The starting design was an 80-residue minibinder directed at a Roadblock/LAMTOR2 domain-containing protein from Sphaerotilaceae. Every structure and outcome here is a model prediction, and experiments could tell a different story.

Target sequence: MRASKDELSQAVDTLAQRPGIRGCALVEAGSGMVWTAHGELAAQASLWEAASDHWRLHRRHAAHFGCLGDFIAVALYHADGLIAVFRCAADPELLFIAVGQHRAVDWPTLQRMGMRIGELVAGRG

Starting binder sequence: MKVKKFEFEHKGKTYQAAYALDDKGENITLAYNRDGLINALYMEKKSLNSTFADIFESIKDEDDFNFLRAFYAALKAELR

Predicted starting complex, target first:
Amino acid sequence: MRASKDELSQAVDTLAQRPGIRGCALVEAGSGMVWTAHGELAAQASLWEAASDHWRLHRRHAAHFGCLGDFIAVALYHADGLIAVFRCAADPELLFIAVGQHRAVDWPTLQRMGMRIGELVAGRG
Amino acid sequence: MKVKKFEFEHKGKTYQAAYALDDKGENITLAYNRDGLINALYMEKKSLNSTFADIFESIKDEDDFNFLRAFYAALKAELR
């Protein structure tokens, strides 16, 4: 049974409340359409669109890393923070995006939480 | 962009990794395969050490910490 819109929104909201997270969203990779967004930065649609653009750019370069396989996650470490992007569903390609601070964001743990969101999307509740 | 492959050890297992510098050498893409999950990290080359210091400060799980520490040590050897 696939998770409802409300269940996904609540799950993303819960992640947005973690220390150091400024915002989280679920975004369609192809269109940039925001399914849900929460946290301090939730209303900044251009941020979510820019993050998905970075994912698409990185995916185009993935062939150069083909010896490792297909990417599931990208962490973009900038001077003022981190943009983390996780592919949590494949069709449609859905991204879980989180923005936060370098020292506050436990990347491996956040990645596993993004995979949990993907399970909810696929209906493995 | 030219990808450089390398390996590292963690808990007796060998992991595959790679890095690539952009054309100006200013930004670096790092990648590793952790049990079938391919992760990429993107950062400024000049900030590599400080960025990893922040990463290590953020990690709570001991196995995650040791894994990424092994990755970082091997990466530094490759970049020498």

The binder's fourth strand ran alongside a target strand, making backbone hydrogen bonds to the target's Ile72, Ala73, Ala75 and Tyr77. On one side, the binder's sheet covered a helical stretch of the target around Phe65. On the other, its helices met the target's Tyr77, the segment from His102 to Pro108, and Arg112. Each step mutated the parent, meaning the best design so far.

Step 1 changed threonine 29 to tyrosine, asparagine 33 to leucine, threonine 51 to phenylalanine and isoleucine 55 to lysine. Predicted affinity fell sharply. The binder's Thr51 and Ile55 had rested against the target's Tyr77, where a bulky ring and a charge may have been hard to accommodate. The variant could not be placed reliably, so that remains a guess.

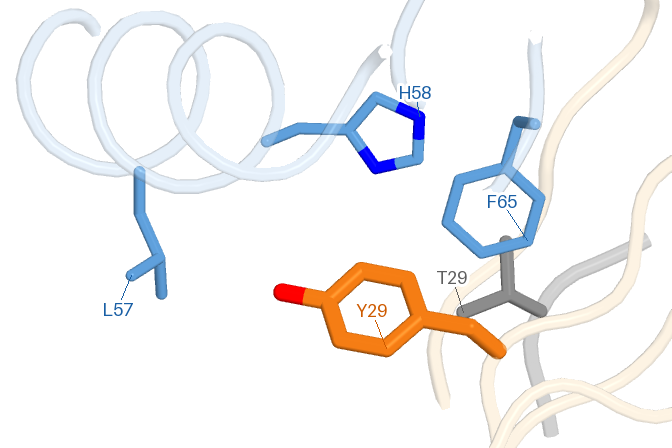
Threonine 29 to tyrosine near the target's Leu57, His58 and Phe65, with the old side chain gray, the new one orange and target residues blue. The close-ups each come from a single predicted structure, whose polar contacts are dashed; some don't hold up in repeat predictions, and the text doesn't count them.

Step 2 took methionine 1 to leucine, asparagine 39 to methionine, isoleucine 55 to phenylalanine and isoleucine 59 to arginine. The variant was predicted to bind far more weakly, and its position was uncertain. Methionine cannot reproduce the hydrogen bond from the binder's Asn39 to the target's Gln111, and arginine brought charge to a nonpolar contact with the target's Pro108.

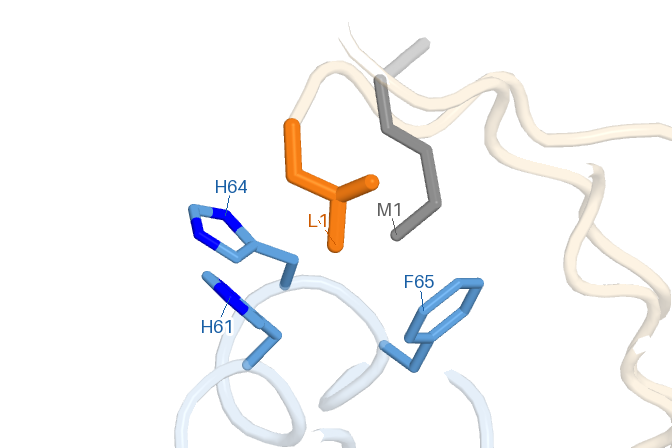
Methionine 1 to leucine beside the target's His61, His64 and Phe65.

In step 3, leucine 37 to glutamate and leucine 41 to arginine were expected to reduce affinity greatly. No dependable complex emerged. The binder's Leu37 had touched the target's Ile72 and Met115, and its Leu41 the target's Tyr77, so the cost of burying charge is a plausible cause.

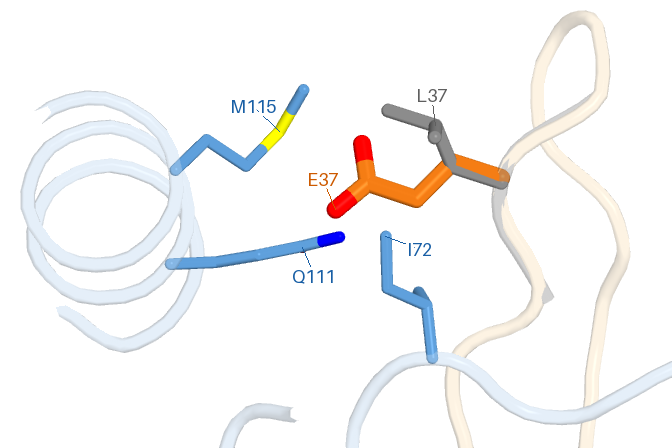
Leucine 37 to glutamate, overlaid on the parent's pose, with the target's Ile72, Gln111 and Met115.

Step 4 combined leucine 41 to phenylalanine, glutamate 44 to methionine, lysine 60 to tyrosine and leucine 68 to methionine. It scored far below the parent. The binder's Leu41 and Leu68 had fitted against the target's Tyr77 and Pro108, respectively. Their replacements stayed hydrophobic, so shape may have mattered, but there was no trustworthy structure to check.

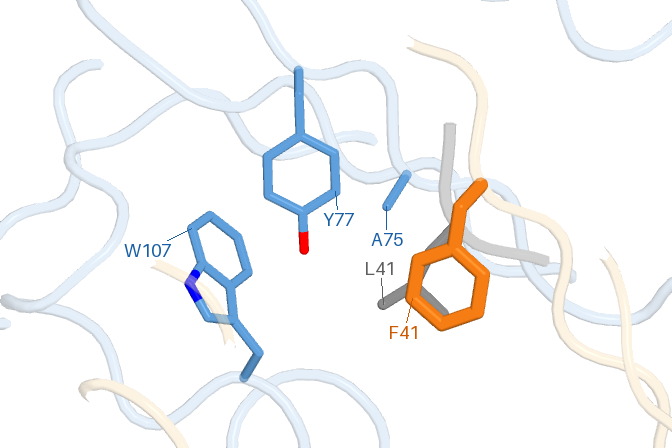
Leucine 41 to phenylalanine near the target's Ala75, Tyr77 and Trp107.

With valine 3 to proline, tyrosine 42 to tryptophan, threonine 51 to serine and isoleucine 55 to leucine, step 5 lowered predicted affinity. The binder's Trp42 kept the strand pairing and newly reached the target's His58 and His78. However, its Leu55 only grazed the target's Tyr77, and its first helix lost packing against the target's Arg103. Losses along that helix may have outweighed the larger ring's gains.

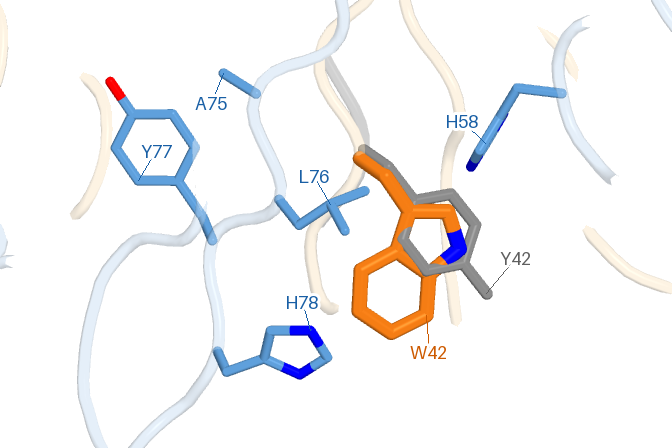
Tyrosine 42 to tryptophan among the target's His58, Ala75, Leu76, Tyr77 and His78.

Step 6 introduced alanine 20 to aspartate, asparagine 39 to valine and serine 58 to arginine. Predicted affinity dropped steeply, leaving no credible pose. Aspartate put a charge where the binder had touched the target's Phe65, and valine gave up the bond to the target's Gln111. Arginine may also have crowded the spot where serine had bonded to the backbone of the target's Val105.

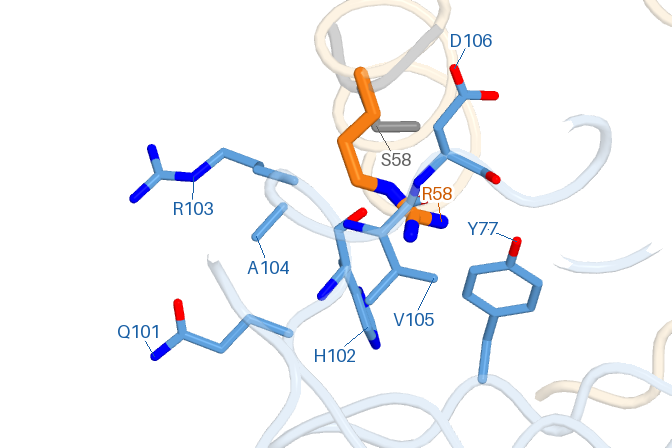
Serine 58 to arginine, overlaid on the parent's pose, with the target's Tyr77 and Gln101 through Asp106.

Step 7 made the mutations tyrosine 32 to histidine and alanine 40 to valine. This design was predicted to bind more tightly and became the parent. On the binder's fourth strand, Val40 kept alanine's backbone bonds and its contact with the target's Phe71 while also reaching Val74. The binder's Gly36 and Ile38 gained backbone bonds to the target's Asp70, although its Ala20 and Ala31 each gave up some packing. Since the binder's His32 hardly met the target, valine filling spare room is the likelier explanation, though it was not tested alone.

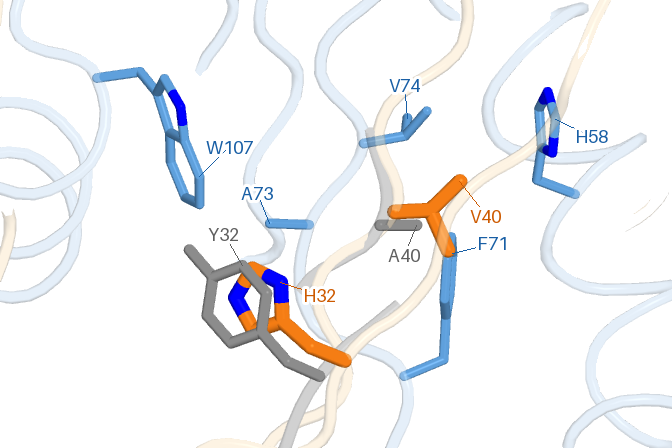
Alanine 40 to valine and tyrosine 32 to histidine, with the target's His58, Phe71, Ala73, Val74 and Trp107.

In step 8, leucine 37 to tryptophan, isoleucine 38 to leucine and valine 40 to methionine raised predicted affinity, and all were carried forward. The binder's Leu38 and Met40 held their backbone bonds, and both now reached the target's Ala62 and Phe65. In the preceding loop, the binder's Trp37 lay against the target's Asp70 and Ile72. Leucine branches farther from the backbone than isoleucine, and methionine is long and flexible, so together they probably filled the hydrophobic space between the target's strand and helix more completely.

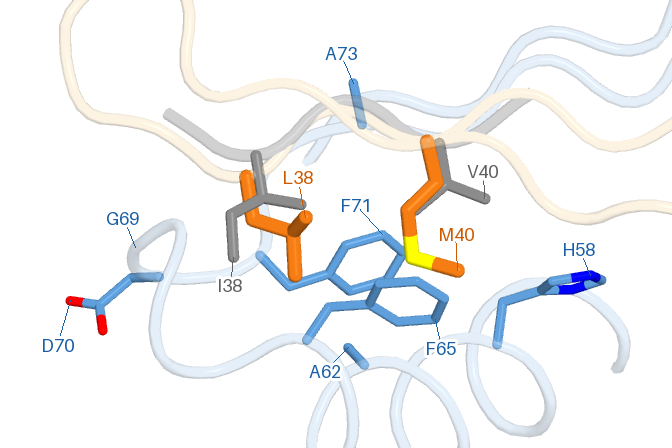
Isoleucine 38 to leucine and valine 40 to methionine, with the target's His58, Ala62, Phe65, Gly69, Asp70, Phe71 and Ala73.

Step 9 changed threonine 29 to isoleucine, tyrosine 42 to methionine, methionine 43 to tyrosine and glutamate 57 to aspartate. The result scored well below the parent, by a large margin. The binder's Ile29 added contact with the target's His58, but its Met42 lost the backbone bonds to the target's Ala75 and Tyr77, and its Tyr43 scarcely reached Tyr77. The shorter Asp57 also lost the binder's salt bridge to the target's Arg103. The end of the paired strand seems to have peeled away.

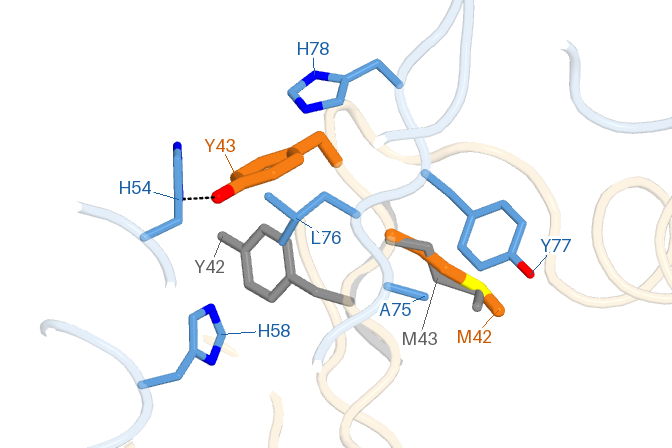
Tyrosine 42 to methionine and methionine 43 to tyrosine, with the target's His54, His58 and Ala75 through His78.

Methionine 1 to threonine, tryptophan 37 to methionine, tyrosine 42 to arginine and isoleucine 55 to tryptophan made up step 10. They were expected to reduce affinity severely, and the binder found no convincing position. Arginine replaced a ring that had lain against the target's His58 and Leu76, while tryptophan may have been too large beside the target's Tyr77.

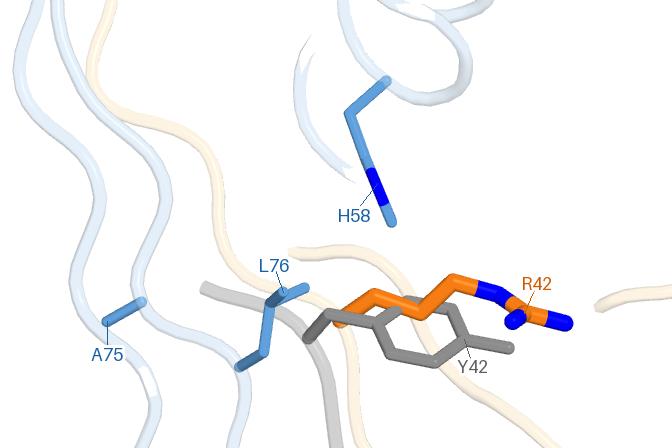
Tyrosine 42 to arginine, overlaid on the parent's pose, with the target's His58, Ala75 and Leu76.

Step 11 brought threonine 29 to isoleucine, tryptophan 37 to asparagine, tyrosine 42 to histidine and serine 58 to alanine. Predicted affinity rose, making this the new parent. The binder's His42 preserved tyrosine's packing and strand pairing and added a hydrogen bond to the target's His58. Its Ile29 touched the target's His61 as well as Phe65, and its Ala58 traded a hydrogen bond for packing along the target's Arg103, Ala104 and Val105. The smaller Asn37 of the binder still met the target's Ile72, suggesting that tryptophan's bulk was dispensable. The isoleucine had also appeared in step 9, a reminder that a mutation cannot be judged apart from its companions.

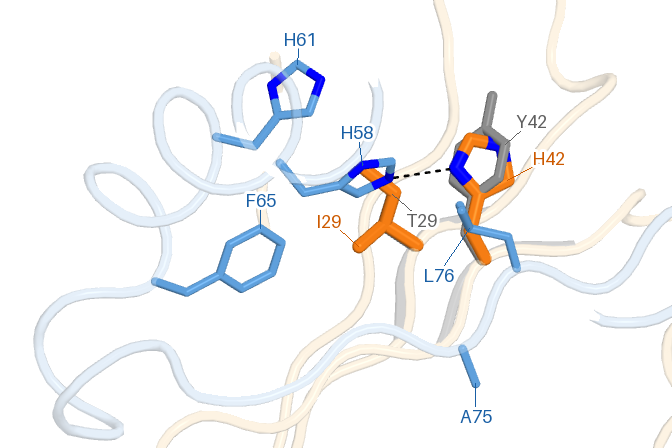
Tyrosine 42 to histidine and threonine 29 to isoleucine, with the target's His58, His61, Phe65, Ala75 and Leu76.

After valine 3 to isoleucine, asparagine 37 to histidine and lysine 60 to tyrosine in step 12, the binder was predicted to bind more weakly. Each new residue kept its predecessor's contacts. Elsewhere, the binder's Asn39 left the target's Ile72, while hydrogen bonds formed to the backbone of the target's Leu68 and Asp70. These changes do not readily explain the decline.

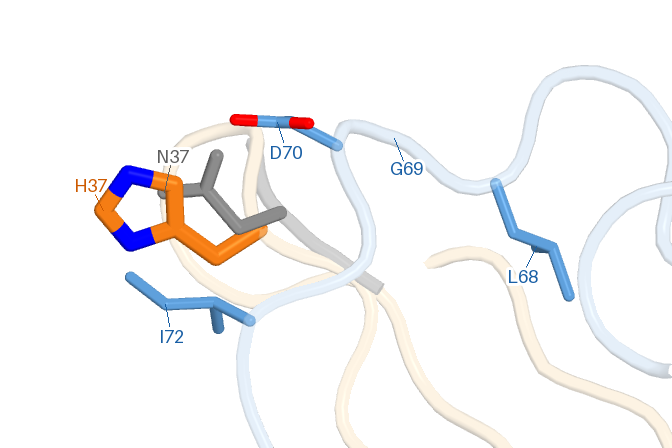
Asparagine 37 to histidine near the target's Leu68, Gly69, Asp70 and Ile72.

Step 13 tried lysine 5 to valine, glycine 36 to glutamine, glutamate 57 to tryptophan and alanine 58 to glycine. Predicted affinity fell a long way, and the binder sat differently. Its Trp57 now lay against the target's Lys5, Leu8 and Trp35, while the other mutated residues made no lasting contact. Losing the first helix's packing around the target's Arg103 may have helped dislodge it.

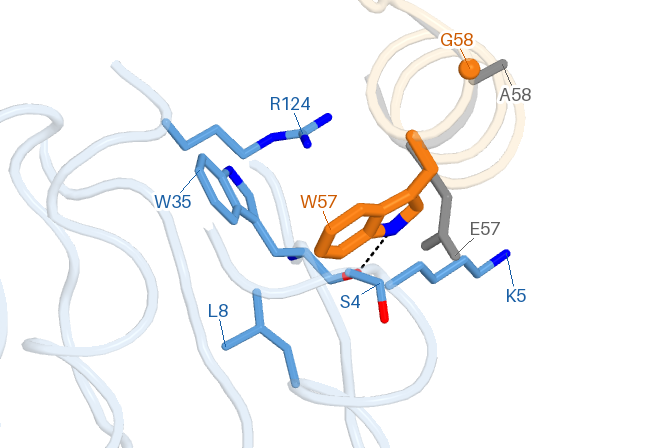
Glutamate 57 to tryptophan and alanine 58 to glycine, with the parent overlaid on the new pose, near the target's Ser4, Lys5, Leu8, Trp35 and Arg124.

In step 14, alanine 31 to glutamate and isoleucine 55 to valine scored far below the parent. The complex was too uncertain to interpret directly. Glutamate would press a charge toward the target's Phe65, and valine would offer less surface to its Tyr77, so either could have been responsible.

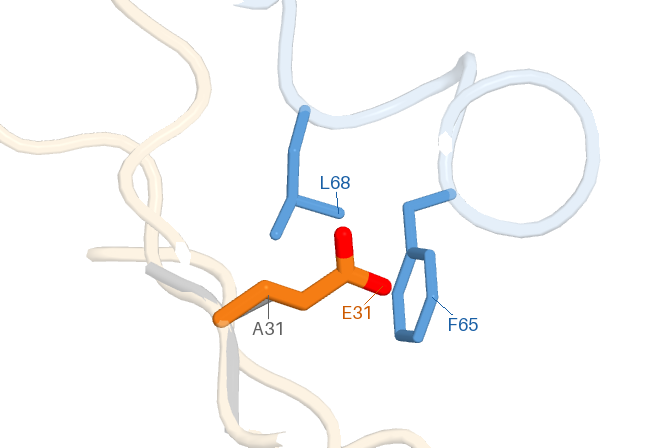
Alanine 31 to glutamate, overlaid on the parent's pose, beside the target's Phe65 and Leu68.

Step 15 changed valine 3 to asparagine, leucine 38 to tyrosine, methionine 43 to leucine and glutamate 57 to alanine. The variant was predicted to bind much more weakly. It adopted another pose, in which the binder's Asn3, Tyr38 and Leu43 had no stable partner and the backbone of its Ala57 bonded to the target's Lys5. Tyrosine may have been too large and polar for the space leucine had filled between the target's Phe65 and Phe71.

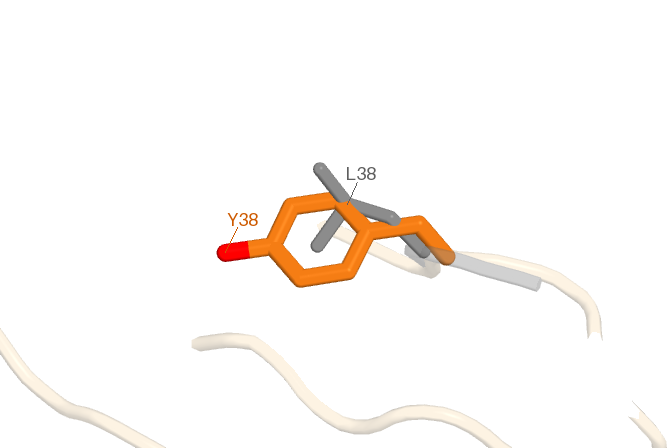
Leucine 38 to tyrosine, with the parent overlaid on the new pose and no target residue close enough to draw.

Step 16 paired histidine 32 to tyrosine with histidine 42 to leucine, and was expected to reduce affinity. The binder's Leu42 retained the backbone bonds and packing but could not hydrogen-bond to the target's His58. With the binder's Tyr32 only brushing the target, that lost bond is a reasonable explanation, though neighboring contacts shifted too.

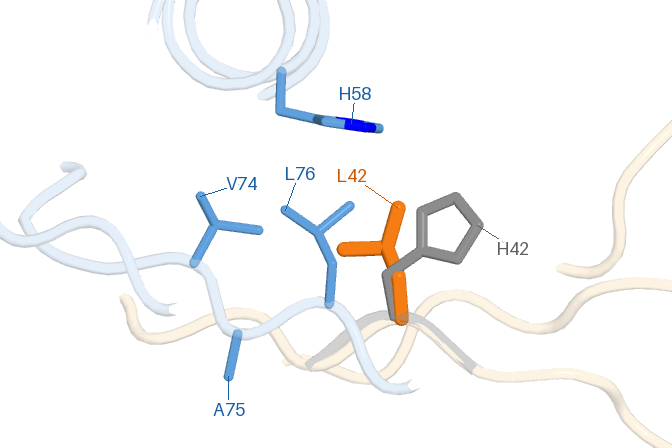
Histidine 42 to leucine with the target's His58, Val74, Ala75 and Leu76.

The best design was therefore the one from step 11, predicted to bind far more tightly than the start through a confidently modelled interface. It differed from the starting binder at Ile29, His32, Asn37, Leu38, Met40, His42 and Ala58.

Final binder sequence: MKVKKFEFEHKGKTYQAAYALDDKGENIILAHNRDGNLNMLHMEKKSLNSTFADIFEAIKDEDDFNFLRAFYAALKAELR

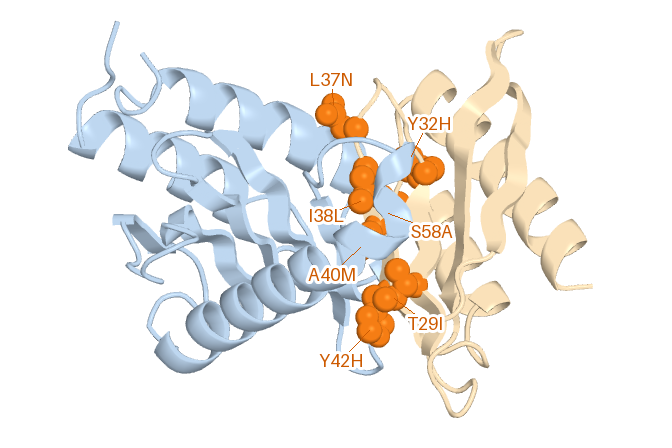
The whole final complex, with the target pale blue, the binder pale orange and side chains that differ from the start as orange spheres.

For this target, the predictions favor a binder strand paired with the backbone from Asp70 to Tyr77. Binder positions 38 and 40 suit nonpolar side chains such as leucine and methionine, reaching toward the target's Ala62, Phe65 and Phe71. Position 42 suits histidine, which can both pack against and hydrogen-bond to the target's His58. Nonpolar residues at binder positions 3, 29 and 31 cover the target's Phe65, and a small one at 58 fits beside its Val105.

The predictions also favor keeping the binder's Ile55 against the target's Tyr77, its Asn39 bonded to Gln111 and its Glu57 beside Arg103, since every variant altering these scored below its parent. They argue against new charges on the hydrophobic contacts, added bulk at binder position 55, and anything that loosens the strand pairing. Because mutations always came in groups, these preferences are inferences about a combined fit.